# Reading mutations in a minibinder for a DUF309 protein

The target is a DUF309 domain-containing protein from Bacillaceae.

Target sequence: MHYPEAYVQYLVQFHGHRDFFECHEILEEHWKEKPSGYRDKHWVGLIQIAVGLYHHRRANWRGAQKTFRNARRIVQEYSASLEELALDTDQLLFLMDQRLSDILLQRTYTDMNLPITDTSLTDQCFRMCEKENVDWLGESDMFNDHLVHRHILRDRTDITEERIQQKWLREQKKLSRT

Starting binder: MTAAEFEDEKEEVQIRAFMFIDDDELLDAVMEFFDGMDRGHYSKMNDEAYEIFKELGFVESEEEFRELFEDFLEALNQ

The two are predicted to dock like this:
Amino acid sequence: MHYPEAYVQYLVQFHGHRDFFECHEILEEHWKEKPSGYRDKHWVGLIQIAVGLYHHRRANWRGAQKTFRNARRIVQEYSASLEELALDTDQLLFLMDQRLSDILLQRTYTDMNLPITDTSLTDQCFRMCEKENVDWLGESDMFNDHLVHRHILRDRTDITEERIQQKWLREQKKLSRT
Amino acid sequence: MTAAEFEDEKEEVQIRAFMFIDDDELLDAVMEFFDGMDRGHYSKMNDEAYEIFKELGFVESEEEFRELFEDFLEALNQ
Repeated sequence: MHYPEAYVQYLVQFHGHRDFFECHEILEEHWKEKPSGYRDKHWVGLIQIAVGLYHHRRANWRGAQKTFRNARRIVQEYSASLEELALDTDQLLFLMDQRLSDILLQRTYTDMNLPITDTSLTDQCFRMCEKENVDWLGESDMFNDHLVHRHILRDRTDITEERIQQKWLREQKKLSRT
Repeated sequence: MTAAEFEDEKEEVQIRAFMFIDDDELLDAVMEFFDGMDRGHYSKMNDEAYEIFKELGFVESEEEFRELFEDFLEALNQ
């Protein structure tokens, strides 16, 4: 497979389901597959694009602005890695600057589509959207509370389990230093 | 922890903060906490920092927060 499975799933969530919370969950998990100290920052750029759109759609103007500025900085710094994922980074930065202007002017949210340059990738994503009964490049369902406010409705069980594991790993590392 | 580990840990905290914190002043506090540490100015926001880390699920007690904060300081002294 040419692209990581998590990236393909992110694209389907981003352009089909418009589930930006799920975009965040998918790529955060993928980003953390490498151990701390070895993680790739370009995944964070993609995460923060989705989080910025999530908050723009909620009319959280300040959260959207801060998040999207951070995303833009990462996209600019790690453009080579993003181009390996078949993204036109010049076009992406242009679209992100337009989005930042819209956020600053408090304009009503409209969907954003990432500038994917590999038609085999978009064909794969289209077929996955068909299987999941959503339209590739379809419009957001602005009235779905689970889609729009999912971060508030979230089950915190997985965060608790991850925290316990991280605490245990830190303790094991301290013991190994003798 | 190493400096590289600190950068990834900081990024994980910021990723969750951007997603889950609606309060603009609390989001700024997270950014200021790490900005202060990056400049060598240790944070004076102990109660706010603890509550933010607890809300984001990184710690459940002040003892856990102190241990994590000491790991961060160790990374910055390398």

All structures and binding outcomes here are computed predictions, not laboratory measurements.

## Helix 1 and the outer contacts

What would you expect the binder mutations p.Glu5Lys/p.Glu12Ala/p.Leu68Met to do to binding?

Result: They are predicted to weaken it. In helix 1, Ala12 still rests against target Trp31 but gives up salt bridges to target Lys32 and Arg39, while Lys5 keeps its contacts with target Ser36. Met68 in helix 4 makes no lasting contact. No single mutation can be blamed, and the starting binder stays.

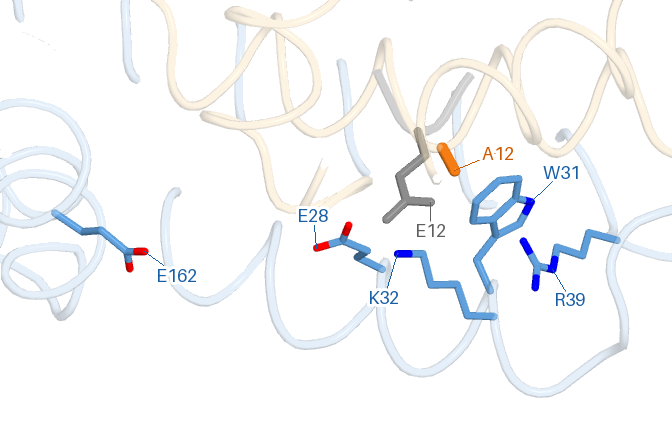
The p.Glu12Ala site, with the old side chain gray, the new one orange, and target Glu28, Trp31, Lys32, Arg39 and Glu162 blue. In every panel, a dashed line is a polar contact in that particular model; the discussion ignores those that don't recur across predictions.

Is p.Leu56Ile/p.Glu74Lys better, worse or the same as the best design so far?

Result: Worse, in the prediction. Binder position 56 in helix 3 only grazes target Ile159 either way, and position 74 in helix 4 loses a faint contact with target Arg177. These contacts do not explain the drop.

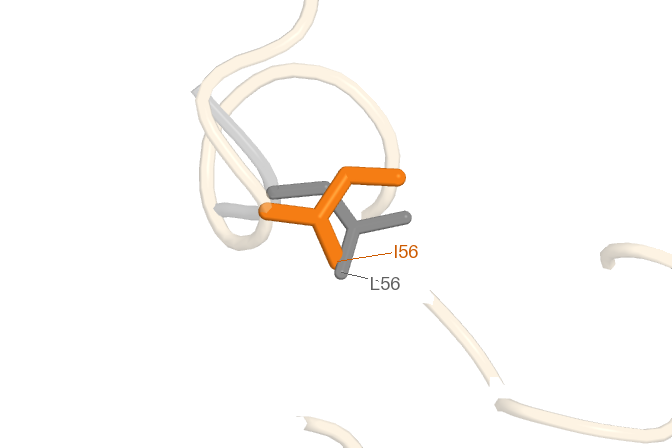
The p.Leu56Ile site, with no target residue close enough to draw.

Does p.Asp8Phe/p.Ile15Met/p.Glu67Asp tend to improve or spoil binding?

Result: It spoils predicted binding badly, and the binder cannot be placed reliably. Binder Asp8 normally hydrogen-bonds to the backbone of target Gly37, Tyr38 and Arg39, which a phenylalanine ring cannot do. Binder Ile15 normally nestles among target His24, Trp31, Val44 and Ile47. Either mutation seems a likelier cause than the one at peripheral position 67 in helix 4.

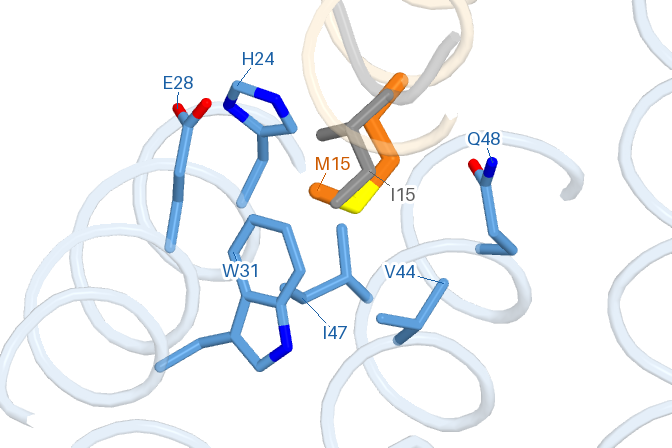
The p.Ile15Met site with target His24, Trp31, Val44 and Ile47.

Is p.Glu5Asp/p.Asp8Asn/p.Gly57Ala worse at binding than the best design so far?

Result: No, they are predicted to be comparable, so the starting binder stays. Binder Asn8 lies against target Ser36 without the old backbone hydrogen bonds, while Asp5 and loop residue Ala57 only brush the target. The binder shifts and forms salt bridges with target Arg62, Arg154 and Arg177, which may compensate.

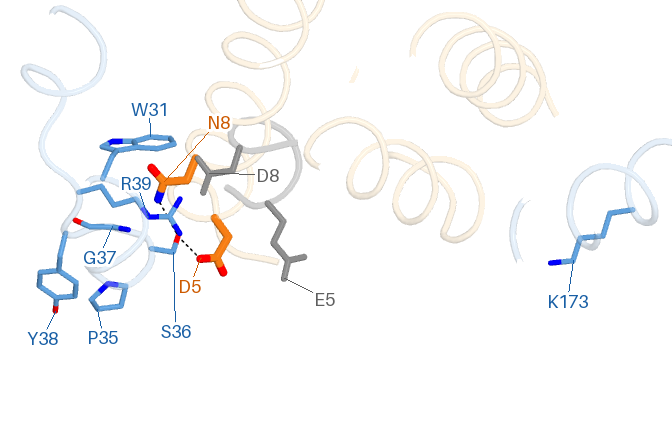
The p.Asp8Asn and p.Glu5Asp sites with target Ser36, Gly37, Tyr38 and Arg39.

Does p.Ala4Ser/p.Asp28Gly retain less affinity than the best design so far?

Result: Yes, it is predicted to retain less. Binder Ser4 touches target Gly37 as alanine does, but Gly28 loses the salt bridge to target Lys66, and binder Asp24 loses its own to target Arg62. Poorer charge pairing is a plausible cause, and flexible glycine may also loosen helix 2.

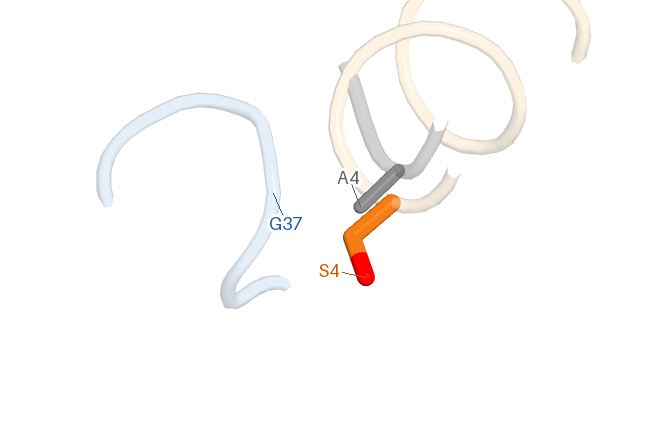
The p.Ala4Ser site with target Gly37.

What, if anything, would you expect p.Asp8His/p.Glu64Trp/p.Asp71Tyr to do to binding?

Result: It greatly weakens modelled binding. The binder shifts, and His8 hydrogen-bonds to the backbone of target Gly37 but no longer to Tyr38 or Arg39. In helix 4, Trp64 loses the salt bridge to target Lys167, and Tyr71 stays off the interface. A ring at position 8 may suit the target loop less than a compact polar group, though the mutations are not separated.

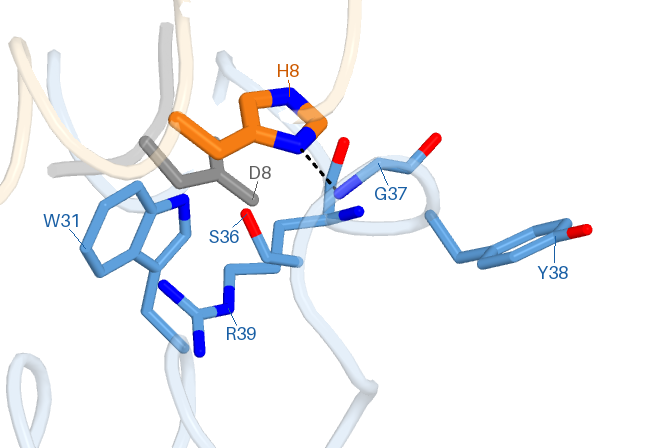
The p.Asp8His site with target Ser36, Gly37, Tyr38 and Arg39, the old binder laid onto the new pose.

Would you rate p.Ala4Ile/p.Glu5Ala/p.Leu27Gln better, worse or the same as the best design so far?

Result: Far worse, as computed. Binder Ile4 still touches target Gly37, but Ala5 loses the hydrogen bond to target Ser36. Polar Gln27 in helix 2 only skims target Gly63 and Lys66, and binder Phe18 comes away from target Lys66 and Thr67. Both ends of helix 1 may therefore be less well seated.

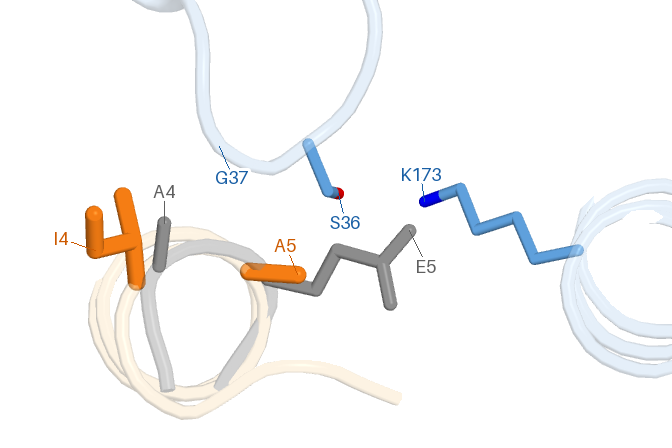
The p.Glu5Ala and p.Ala4Ile sites with target Ser36, Gly37 and Lys173.

## The middle of helix 1 and its surroundings

Is p.Phe18Ile/p.Glu55Gln/p.Leu68Met likely to improve or spoil binding?

Result: It is predicted to spoil it severely. Binder Ile18 touches target Gln48 and Val51 but misses Lys66, Thr67 and Asn70, which the broad phenylalanine ring covers. Gln55 in helix 3 loses a hydrogen bond to target Arg156, and Met68 again lacks a lasting contact. The lost aromatic surface is a reasonable suspect.

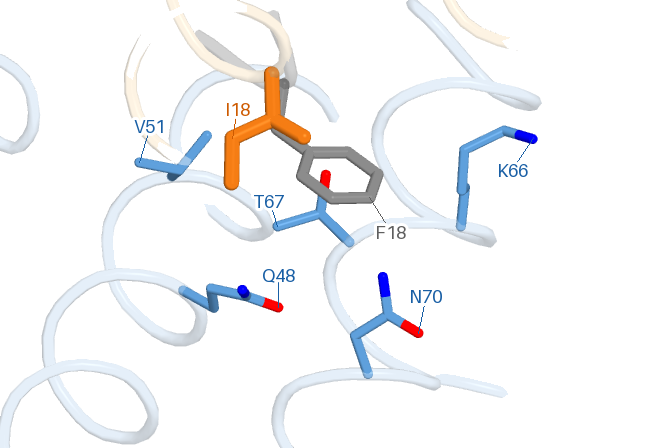
The p.Phe18Ile site with target Gln48, Val51, Lys66, Thr67 and Asn70.

Is p.Glu12Ala/p.Met45Pro/p.Glu55Met worse at binding than the best design so far?

Result: No, it is predicted to be better, and all three mutations are carried forward. Binder Ala12 keeps its contact with target Trp31 and, at the cost of its salt bridges, removes a negative charge near target Glu28 and Glu162. Binder Ile15 gains a backbone hydrogen bond to target His24.

Yet the same changes occur in the first variant, which fares worse, so the accompanying mutations evidently matter. Neither Pro45 nor Met55 holds a contact with the target. Proline might stiffen its binder loop, but that is an inference.

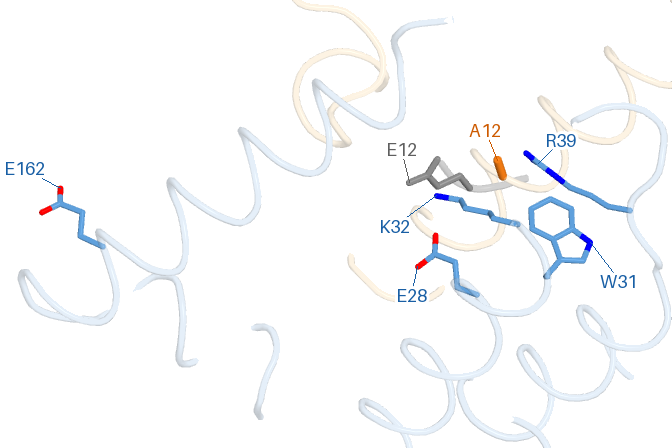
The p.Glu12Ala site with target Glu28, Trp31, Lys32, Arg39 and Glu162.

Does p.Asp8Phe/p.Glu9Ala/p.Leu27Thr retain less affinity than the best design so far?

Result: Yes, far less is predicted, and no trustworthy binding arrangement emerges. The variant removes the carboxylates through which binder Asp8 and Glu9 hydrogen-bond to the target's Ser36–Arg39 loop. It also replaces binder Leu27, which now leans on target Lys66. Phenylalanine at position 8 is again suspect, though not isolated.

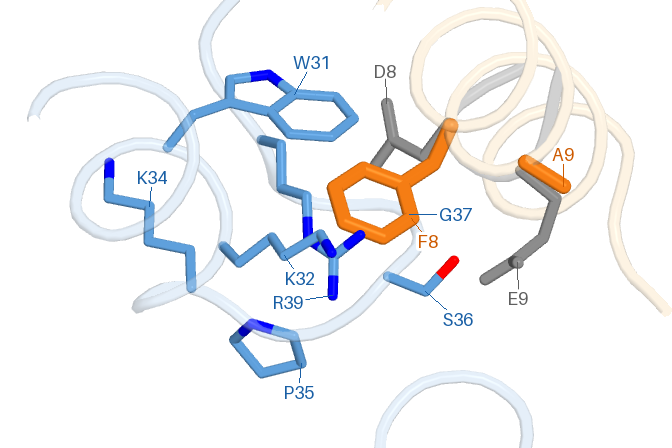
The p.Asp8Phe and p.Glu9Ala sites with target Ser36, Gly37 and Arg39, the variant laid onto the earlier design's pose.

How would you expect p.Glu11Val/p.Ala12Ile/p.Met19Val to affect binding?

Result: It sharply weakens predicted binding. Binder Val11 keeps its packing but cannot form the salt bridge to target Lys41. Ile12 adds contact with target Glu28, while the shorter Val19 no longer reaches target Tyr54. All three new residues are beta-branched, which may also destabilize helix 1.

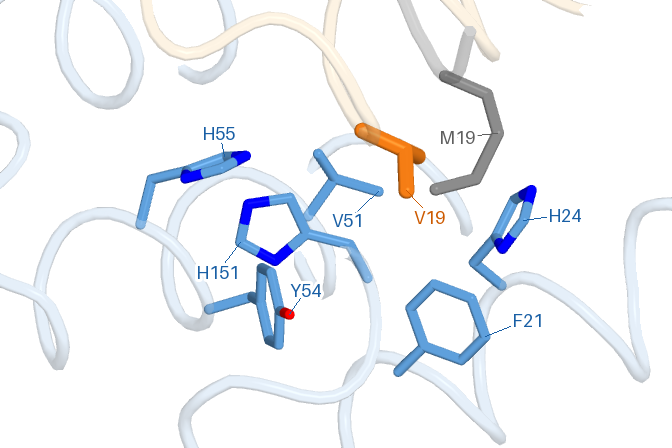
The p.Met19Val site with target Phe21, His24, Val51, Tyr54 and His55.

Is p.Arg16Trp/p.Leu27Asn better, worse or the same as the best design so far?

Result: Much worse, according to the prediction. Binder Trp16 trades a salt bridge with target Glu28 for a hydrogen bond and packing, and Asn27 hydrogen-bonds to target Lys66 instead of resting against it. Binder Ile15 and Met19 lose backbone hydrogen bonds to target His24 and His55, respectively. The new contacts seem to come at the expense of the central fit.

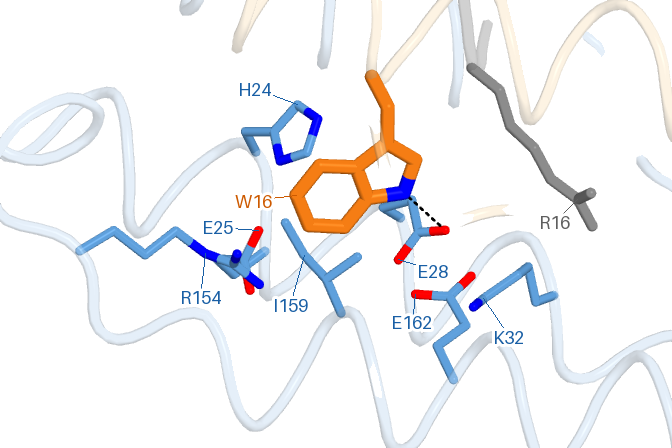
The p.Arg16Trp site with target Glu28, Lys32, Ile159 and Glu162.

## The flank of helix 1 and the patch around target Phe21

Does p.Phe6Tyr/p.Gln14Leu tend to improve or spoil binding?

Result: It improves predicted binding, and both mutations are carried forward. Binder position 6 stays off the interface and position 14 only grazes target Gln48, before and after, so contacts do not explain the gain. Leucine favors helices and might steady helix 1.

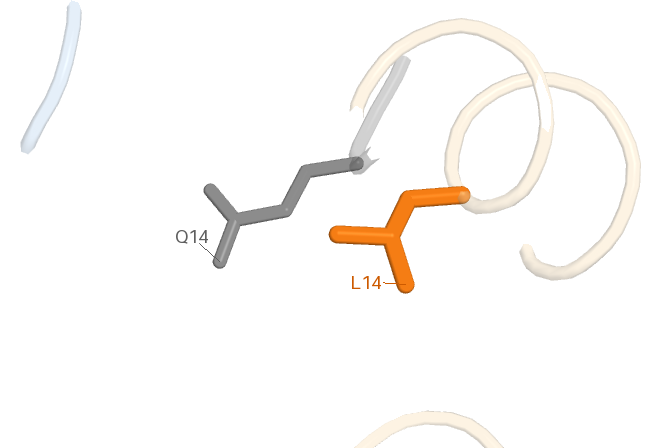
The p.Gln14Leu site, with no target residue close enough to draw.

Is p.Phe20Asp/p.Ser61Asp worse at binding than the best design so far?

Result: No, their modelled binding is comparable, and the variant is not kept. Binder Asp20 exchanges aromatic packing against target Phe21, His151 and Arg154 for a salt bridge to that arginine, possibly an even trade. Binder loop position 61 remains out of contact.

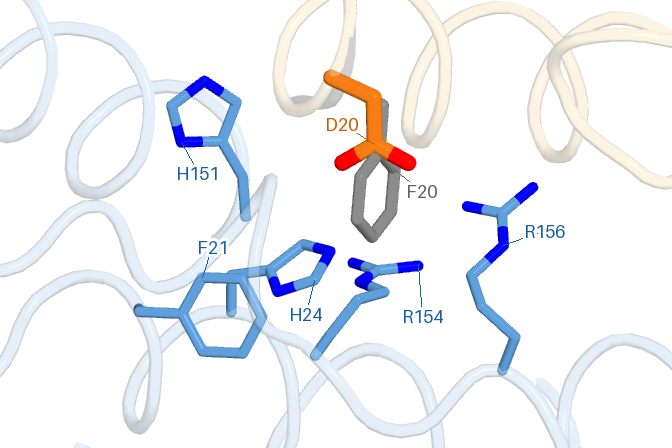
The p.Phe20Asp site with target Phe21, His151 and Arg154.

Does p.Ile15Val/p.Met19Glu retain less affinity than the best design so far?

Result: Yes, its predicted affinity is far lower. The smaller binder Val15 hardly reaches target His24, Val44 and Ile47. Binder Glu19 gains a salt bridge to target Arg154, but leaves target Val51 and Tyr54 and brings negative charge near target Glu25 and Glu28. Lost hydrophobic packing and repulsion probably both contribute.

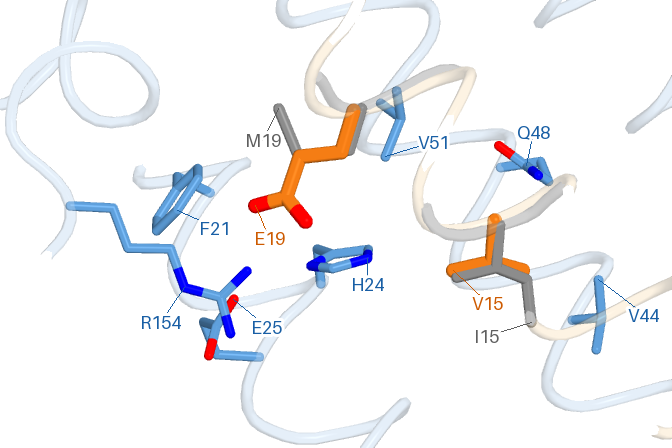
The p.Met19Glu and p.Ile15Val sites with target Phe21, His24, Glu25, Val44, Val51 and Arg154.

## The whole interface

The best design overall carries p.Phe6Tyr/p.Glu12Ala/p.Gln14Leu/p.Met45Pro/p.Glu55Met. It is predicted to bind better than the starting binder, with a confidently modelled interface.

Final binder: MTAAEYEDEKEAVLIRAFMFIDDDELLDAVMEFFDGMDRGHYSKPNDEAYEIFKMLGFVESEEEFRELFEDFLEALNQ

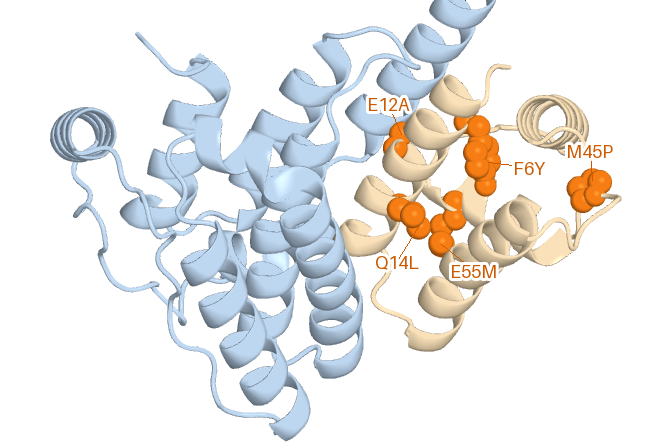
The final complex, with the target pale blue, the binder pale orange and side chains that differ from the start as orange spheres.

The predictions favor a binder helix with a substantial hydrophobic face: Ile15 against target Trp31, Val44 and Ile47, aromatic Phe18 across target Lys66, Thr67 and Asn70, and long, uncharged Met19 reaching target Val51 and Tyr54. Binder position 20 appears to accept either a ring or an acid.

Around that core, they favor a compact polar residue at binder position 8 for the target's Ser36–Arg39 loop, and nonpolar Leu27 beside target Lys66. They also favor keeping complementary charges: binder Glu11 with target Lys41, binder Arg16 near target Glu28 and Glu162, and binder Asp24 and Asp28 facing target Arg62 and Lys66. The predicted gains leave these positions intact and mostly alter residues with little target contact.

Every variant combines mutations, so these preferences remain inferences. With that caution, the predictions argue against rings at binder position 8, polar replacements at 27, and shrinking or charging the side chains at 15, 18 and 19.